Client: This site mixes greasy patches of tryptophan, leucine and methionine with charged arginines and aspartates, so a binder has to cover nonpolar surface without stranding a charge. The target is a bacterial methylated-DNA--protein-cysteine methyltransferase-related protein, and the binder is a nanobody.

Target sequence: MANVDRPFEAVWKIVKKIPRGRVATYGQISQLIGRRLTPVGVGWAIRAAGDDRIPWQRVVNASGGISTDDQHPGLQRAMLEAEGVRFERDGRIDLARYGWKPRLR

Starting nanobody: EVQLVESGGGVVQPGRSLRLSCAASGFLLSSSEAHWVRQAPGKGLEWIGNINRYGVTNYNPSLKSLVTISRDDSTNTLYLQMNSLRAEDTAIYYCAKLEGYNPEDESPGIKVYWGKGTLVTVSS

Computed backbone of the complex, before any changes:
């Protein structure tokens, strides 16, 4: 019966599965882990990752938007562009085109 | 206080090599993911690559054969080696370090600390 239920590790496993050139939303990841964390909690799990090799750049908000970096916008954008992701004129990503569609459940 | 200071820029002839430095303070590069990014005149940011806490590097595929990122943990300094420089490599070069979650955003995005940049001009 002993099961180590660690929702942060569940987030990390899911994020590692997002393919290059695709993105997922914080809400999508929350759903994939059975809502054990809210979308904000998913963000904290990404920050807490002990392995720098998770593709954190591939996680975006529900509108296809990325964080504003008040000092110099665009590290996440520059990384995604290097993966072949194109941004719309308003700075958002077309989730219909670039959204990750994993097998559910 | 987290600070990143780039140096080593200047005017250089095409075909030459150049090594840029990024002196880090207020944090250990050996505990962080650090990046090089550049911005050519009139263009958006272009990601060059990164190095993680374990020293593993990743590069923009379009630049992979031209650049090497390395780190000296004893001096807490990040390096960018650029070879066979071309006029299109003229840009301001920045180093950057991740901060993590930004609680004031609608989503938990990633905040980044940036250096002030160093200008590289490739001109004959």
């Amino acid at each position: 019966m002993a099961n180590v239920d660690r929702p942060f590790e569940a987030v990390w496993k899911i994020v590692k599965k997002i393919p290059r050139g695709r993105v997922a939303t914080y809400g999508q990841i929350s759903q994939l882990i059975g809502r054990r964390l809210t979308p904000v909690g998913v963000g904290w799990a990404i920050r807490a990752a002990g392995d720098d090799r998770i593709p954190w750049q591939r996680v975006v908000n529900a509108s296809g938007g990325i964080s504003t970096d008040d000092q110099h916008p665009g590290l996440q954008r520059a990384m995604l562009e290097a993966e072949g992701v194109r941004f719309e004129r308003d700075g958002r990503i077309d989730l219909a085109r670039y959204g990750w569609k994993p097998r559910l459940r | 206080e987290v600070q990143l200071v780039e140096s080593g820029g200047g005017v250089v002839q095409p075909g030459r090599s150049l090594r840029l430095s990024c002196a880090a303070s207020g944090f250990l590069l050996s505990s962080s993911e650090a990046h090089w990014v550049r911005q050519a005149p009139g263009k958006g940011l272009e990601w060059i690559g990164n190095i993680n806490r374990y020293g593993v590097t990743n590069y923009n595929p379009s630049l992979k054969s031209l650049v090497t990122i390395s780190r000296d943990d004893s001096t807490n300094t990040l390096y960018l080696q650029m070879n066979s420089l071309r006029a299109e490599d003229t840009a301001i070069y920045y180093c950057a370090k991740l901060e993590g979650y930004n609680p004031e955003d609608e989503s938990p995005g990633i905040k980044v600390y940036w250096g002030k940049g160093t200008l590289v001009t490739v001109s004959s």

Consultant: All structures and binding outcomes here are computed predictions, not assay measurements. Numbering runs sequentially along each chain rather than by an antibody scheme. Each variant is built on the running best, and its edits carry forward only if it ranks higher.

Client: In the binder's CDR3, Gly109 only grazes target Ser67. Is G109H positive, negative or null for affinity?

Consultant: Strongly positive, by prediction, and it becomes the running best. His109 makes a backbone hydrogen bond to target Arg47, and binder Leu45 gains contact with target Pro73. Replacing a flexible glycine may steady the loop in a shape that suits the site.

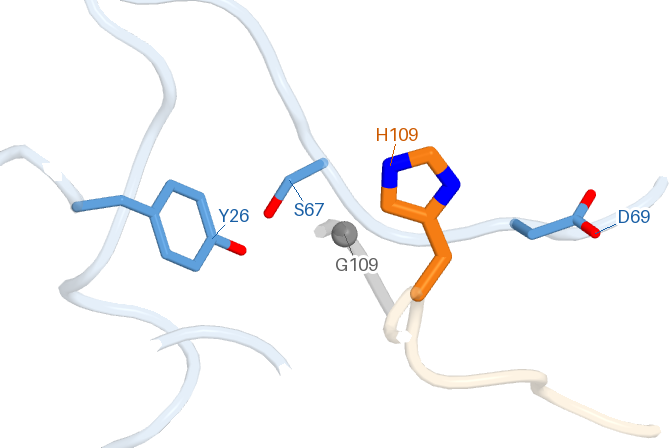
G109H near target Tyr26, Ser67 and Asp69, with the old side chain gray, the new one orange and target residues blue. In every panel, a dashed line is a polar contact in that particular model; a bond that most other predictions lack is treated as absent in the text.

Client: Binder Asn52, in CDR2, brushes target Arg53. Is binding up, down or flat after N52D?

Consultant: Flat, as modelled. Asp52 rests against target Arg53 and forms a salt bridge, but the attraction may only repay the cost of taking water from both charges.

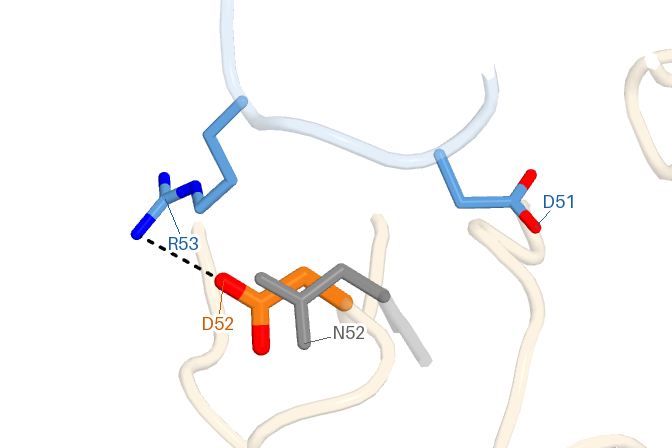
N52D beside target Asp51 and Arg53.

Client: Binder Ser32, in CDR1, just reaches target Asp51. Which binds more tightly, the S32K variant or the running best?

Consultant: Neither; they are predicted to be equivalent. Lys32 hardly engages target Asp51. Binder Arg53, Leu98 and Gly100 gain contacts with target Asp52, Asp51 and Arg47 respectively, while binder Glu33 loses its hydrogen bond to target Trp56. These shifts may cancel.

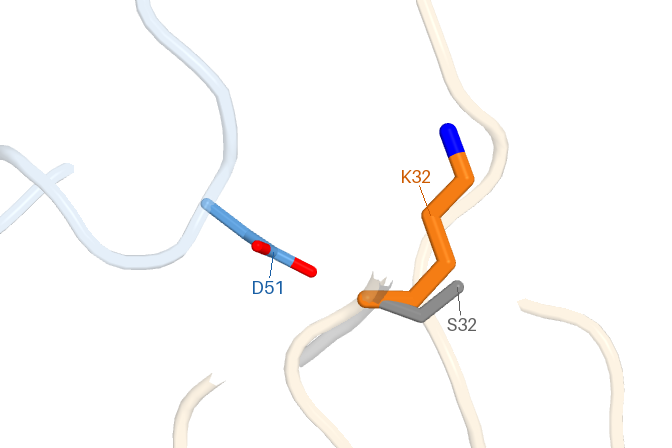
S32K beside target Asp51.

Client: Binder Pro108, in CDR3, lies against Gly43 and Trp44 on a target helix. Does P108I outperform the running best?

Consultant: No, it is predicted to underperform. Ile108 meets target Tyr26 instead. The loop makes some new contacts, but binder Asp105 and Ser107 lose their bonds to target Arg47. Proline's compact ring probably both fits the helix and shapes the loop.

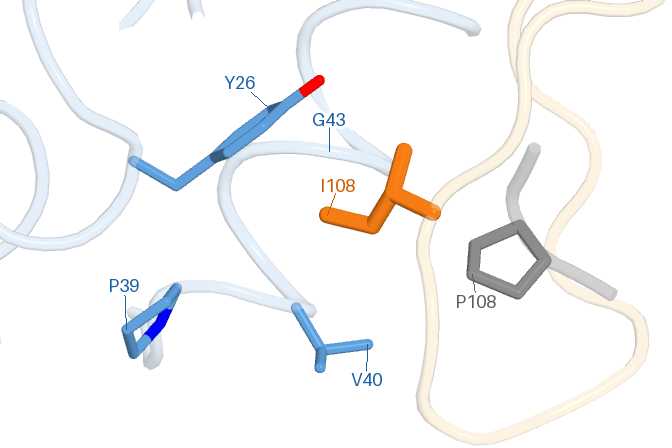
P108I near target Tyr26, Pro39, Val40 and Gly43, with the old binder laid onto the new pose.

Client: Is S32F likely to hurt, given binder Ser32's faint contact with target Asp51?

Consultant: No, predicted binding stays about the same. Phe32 finds no lasting partner, so its ring apparently has nothing to cover. Binder His109 settles against target Ser67, while binder Leu45 leaves target Pro73.

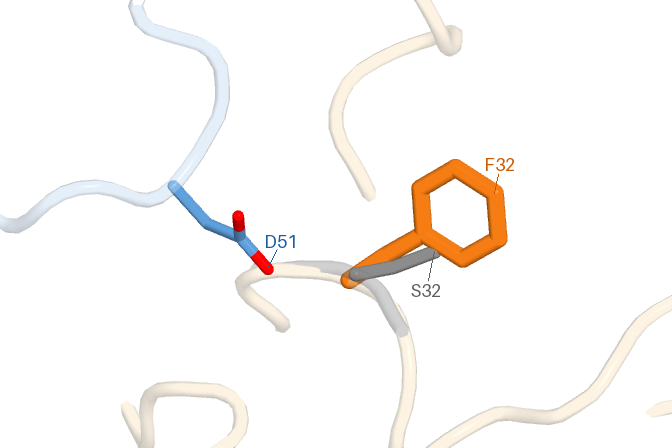
S32F beside target Asp51.

Client: In the binder's CDR3, Leu98 rests on target Trp56, and Val112 on target Leu75. Does L98Q+V112R strengthen, weaken or preserve binding?

Consultant: It weakens it greatly, by this prediction. No reliable bound arrangement emerges, so new contacts cannot be described. Polar and charged groups probably suit these greasy partners poorly, though neither edit can be blamed alone.

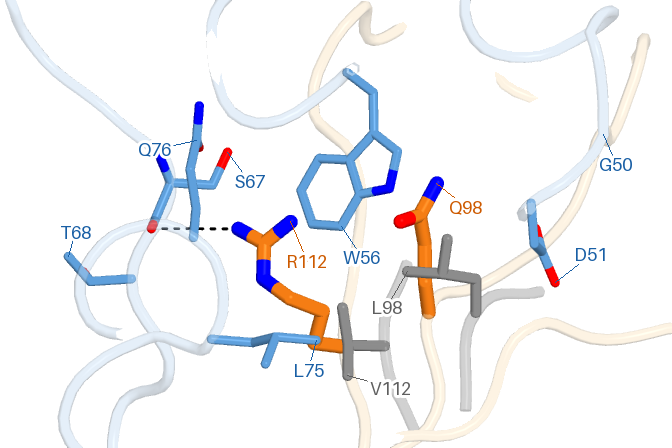
L98Q+V112R among target residues including Asp51, Trp56, Ser67 and Leu75.

Client: Binder Ser31 in CDR1 skims target Asp51, and binder Glu106 in CDR3 skims target Trp44. How does S31G+E106G rate for affinity?

Consultant: Null is the expectation. Gly31 has no stable contact and Gly106 remains marginal. Binder Arg53 gains a salt bridge to target Asp51, and binder Leu45 loses target Pro73. Neither removed side chain seems to carry much load.

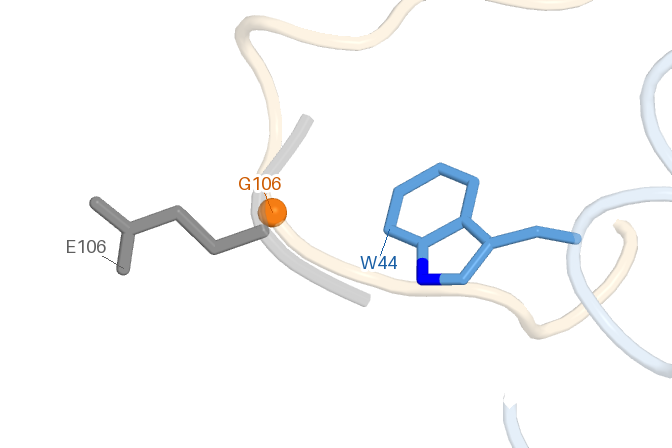
The E106G edit beside target Trp44.

Client: In CDR3, binder Asp105 forms a salt bridge with target Arg47, while binder Pro108 covers target Gly43 and Trp44. Up, down or flat after D105F+P108V?

Consultant: Far down, as computed. Phe105 and Val108 merely graze target Val40 and Tyr26 respectively. Target Arg47 loses that bridge, along with its bonds to binder Glu99 and Ser107. Lost charge pairing and altered loop shape could both contribute.

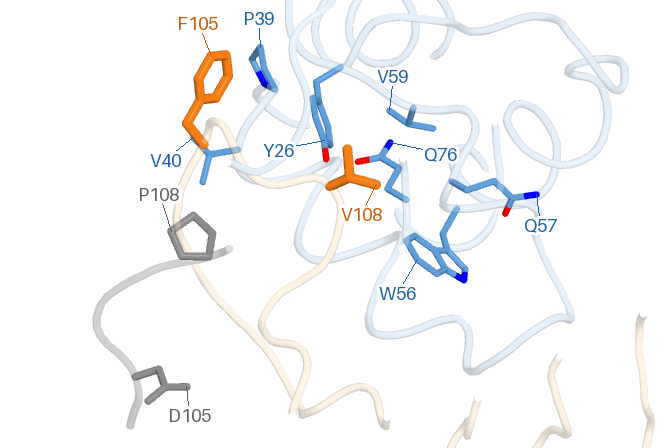
D105F+P108V with target residues including Tyr26, Pro39 and Val40, the old binder laid onto the new pose.

Client: Binder Asn50, in CDR2, lightly touches target Met79. Which binds more tightly, N50S or the running best?

Consultant: Neither, according to the prediction. The shorter Ser50 makes no consistent contact, and the original touch is probably too faint to matter.

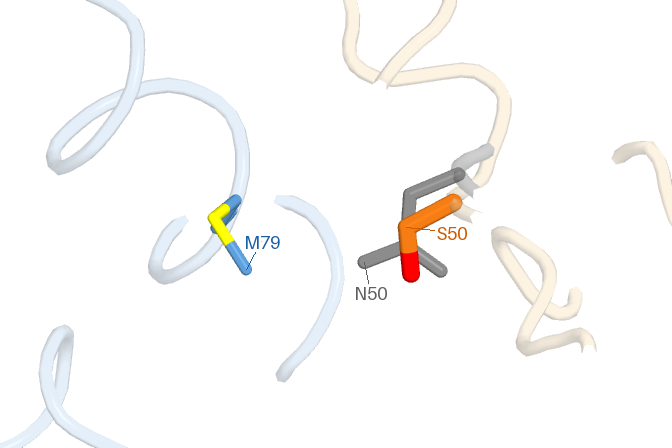
N50S beside target Met79.

Client: Binder Asn52 brushes target Arg53, and binder Gly100, in CDR3, brushes target Arg47. Does N52D+G100P outperform the running best?

Consultant: Yes, it is predicted to, and both edits carry forward. Asp52 has no steady partner and Pro100 still only brushes target Arg47, so contacts do not explain the gain. Since N52D alone is neutral, loop stiffening by proline is plausible, but the edits may depend on each other.

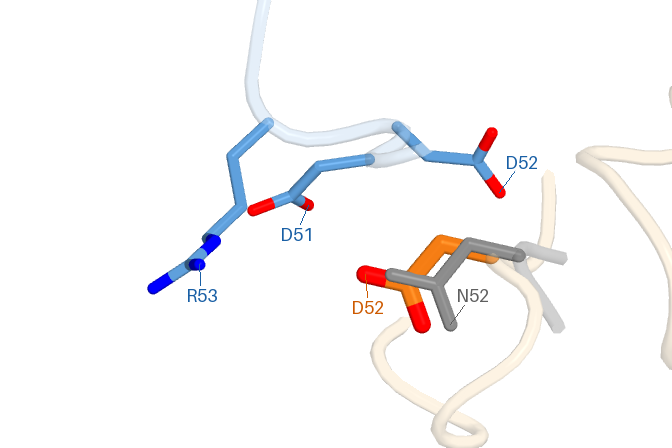
The N52D edit near target Asp51, Asp52 and Arg53.

Client: The binder's own Arg53, in CDR2, sits at the edge of target Gly50 and Asp51. Is R53Y likely to hurt?

Consultant: Yes, it is expected to. Tyr53 leans on target Asp51, and binder Pro61 loses contact with target Arg20. A positive charge probably suits this acidic target loop better than a neutral ring does.

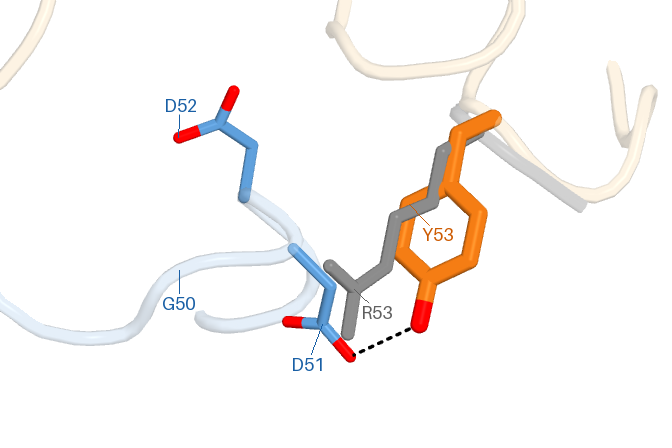
R53Y near target Gly50, Asp51 and Asp52.

Client: Binder Tyr54, in CDR2, grazes target Asp51, and binder Val112 sits against target Leu75. What is your estimate for Y54R+V112E?

Consultant: Much weaker predicted binding. Arg54 only skirts target Asp51 and Asp52. Glu112 still contacts target Leu75 and hydrogen-bonds to its backbone, but burying a carboxylate may cost more than that bond returns. The two edits' effects are not separated.

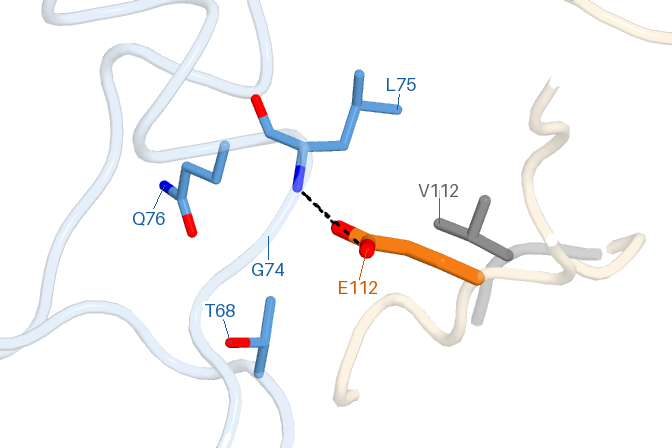
The V112E edit near target Thr68, Gly74, Leu75 and Gln76.

Client: P108Y puts an aromatic ring where binder Pro108 meets target Gly43 and Trp44. Positive, negative or null?

Consultant: Strongly negative, as modelled. Tyr108 lies against target Tyr26 and Val40 instead, suggesting that extra surface cannot replace proline's close fit.

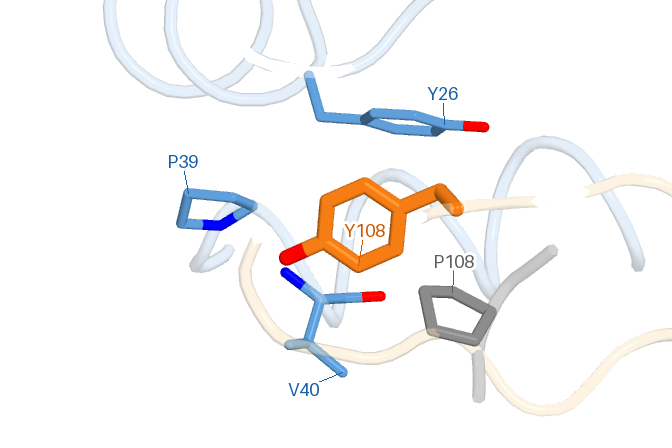
P108Y near target Tyr26, Pro39 and Val40, with the old binder laid onto the new pose.

Client: P108Q offers target Gly43 and Trp44 a polar side chain in place of that proline. Up, down or flat?

Consultant: Sharply down, by prediction, with no trustworthy placement of the binder. Flexible glutamine presumably supplies neither proline's backbone restraint nor its compact nonpolar face.

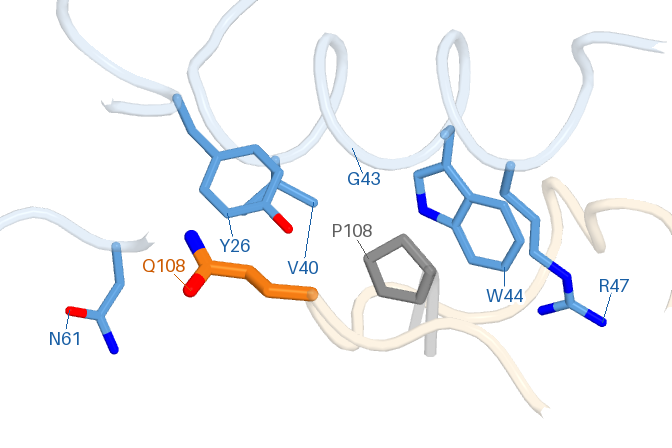
P108Q laid onto the earlier design's pose, near target residues including Gly43, Trp44 and Arg47.

Client: Binder Ser32 now has no regular partner, while binder Tyr101, in CDR3, covers target Trp44, Arg47 and Ala48. Which binds more tightly, S32R+Y101I or the running best?

Consultant: Neither; computed binding is equivalent. Arg32 skims target Arg47, Ala49 and Asp52, and binder Pro61 loses target Arg20. Ile101 gives up target Trp44 but keeps Arg47 and Ala48, which may be enough nonpolar cover.

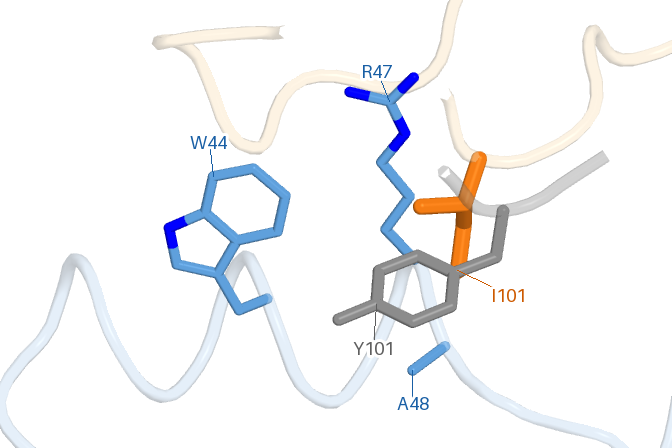
The Y101I edit against target Trp44, Arg47 and Ala48.

Client: Binder Glu33, in CDR1, hydrogen-bonds to target Trp56. Does E33G outperform the running best?

Consultant: Yes, by prediction, and it becomes the running best. Gly33 makes no steady contact, and binder His109 loses its backbone bond to target Arg47. However, target Asp51 gains a hydrogen bond from binder His35 and packing from binder Leu98, while binder Arg53 forms a salt bridge with target Asp52. Removing bulk and negative charge probably lets the acidic loop settle closer.

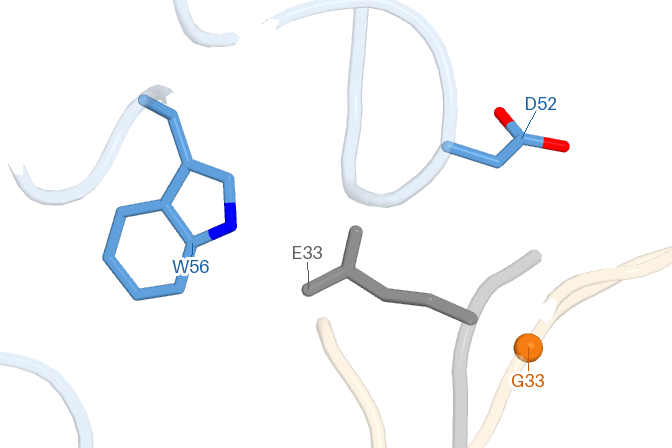
E33G near target Asp52 and Trp56.

Client: Binder Tyr101 still covers target Trp44, Arg47 and Ala48. Is Y101M likely to hurt?

Consultant: No, the modelled interaction holds level. Met101 covers the same residues, so an aromatic ring seems optional. Target Arg47 regains its bond to binder His109, but loses its bridge to binder Glu99 and its packing with binder Asp105 and Ile110.

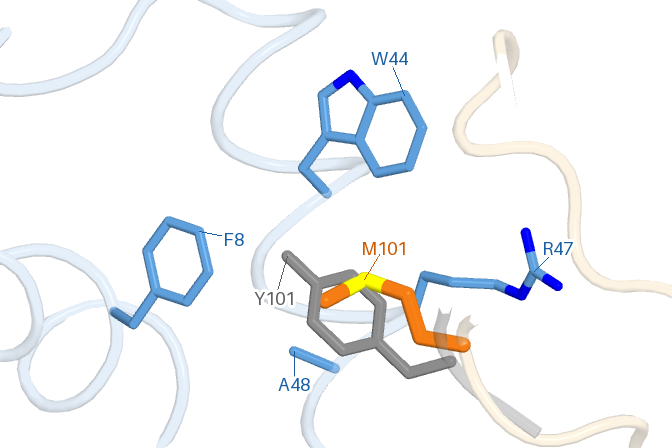
Y101M near target Phe8, Trp44, Arg47 and Ala48.

Client: Beside that same tyrosine, binder Asn102 lightly touches target Trp44 and Arg47. Does Y101N+N102L strengthen, weaken or preserve binding?

Consultant: It is predicted to weaken it severely. Asn101 scarcely reaches target Arg47 and Ala48. Leu102 rests on target Arg47, but binder Asp105 and Ser107 lose contacts there, and binder His109 trades target Ser67 for a backbone bond to that arginine. Lost nonpolar cover at binder position 101 is a plausible cause, though N102L may contribute.

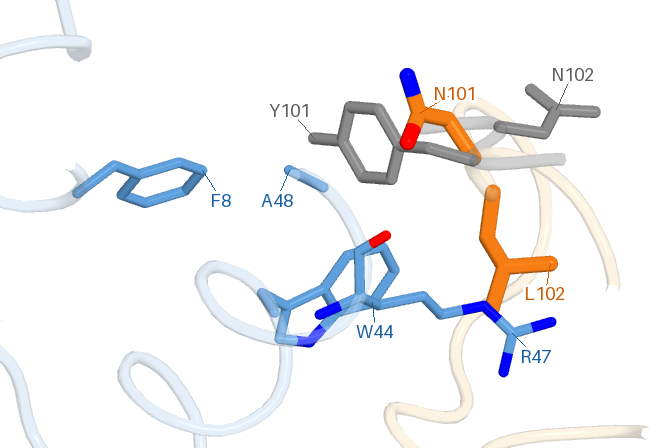
Y101N+N102L near target Phe8, Trp44, Arg47 and Ala48.

Client: Which design ranks highest overall?

Consultant: The one carrying E33G+N52D+G100P+G109H. Its predicted binding is far better than the start's, and its interface is modelled with confidence.

Final sequence: EVQLVESGGGVVQPGRSLRLSCAASGFLLSSSGAHWVRQAPGKGLEWIGNIDRYGVTNYNPSLKSLVTISRDDSTNTLYLQMNSLRAEDTAIYYCAKLEPYNPEDESPHIKVYWGKGTLVTVSS

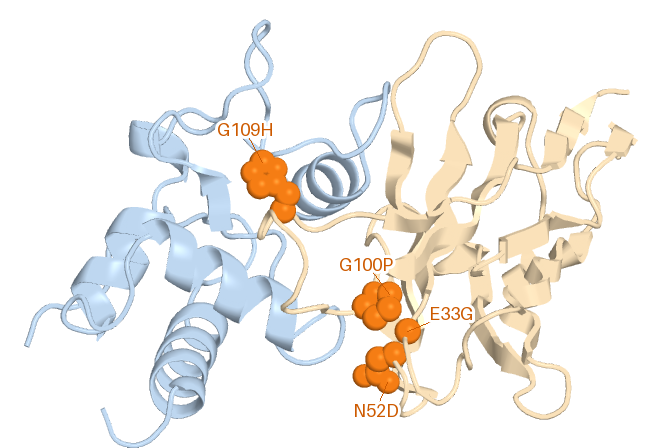
The whole final complex, with the target pale blue, the binder pale orange and side chains that differ from the start as orange spheres.

Client: What does this target want from a binder?

Consultant: The predictions favor a CDR3 shaped to the target helix bearing Gly43, Trp44 and Arg47. On the binder, that means histidine over glycine at 109, proline at 108, and a sizeable hydrophobic residue at 101, where tyrosine, methionine and apparently isoleucine serve. Pro100 is favored together with Asp52. Binder Glu99, Asp105 and Ser107 supply polar partners for target Arg47.

They also favor nonpolar cover: binder Leu98 and Ile110 on target Trp56, binder Val112 and Trp114 on target Leu75, and the binder's framework Trp47 on target Ala78, Met79 and Ala82. Facing target Asp51 and Asp52, the preferred binder has His35 as a hydrogen-bond partner, a positive Arg53, and glycine rather than glutamate at 33. Several of these roles rest on modelled contacts alone.

The predictions argue against replacing binder Pro108 or trading binder Arg53 for tyrosine. With less certainty, because the edits come in pairs, they disfavor removing Asp105 or putting polar or charged residues at binder positions 98, 101 and 112. The edits at peripheral binder positions 31, 32, 50 and 106 make little predicted difference.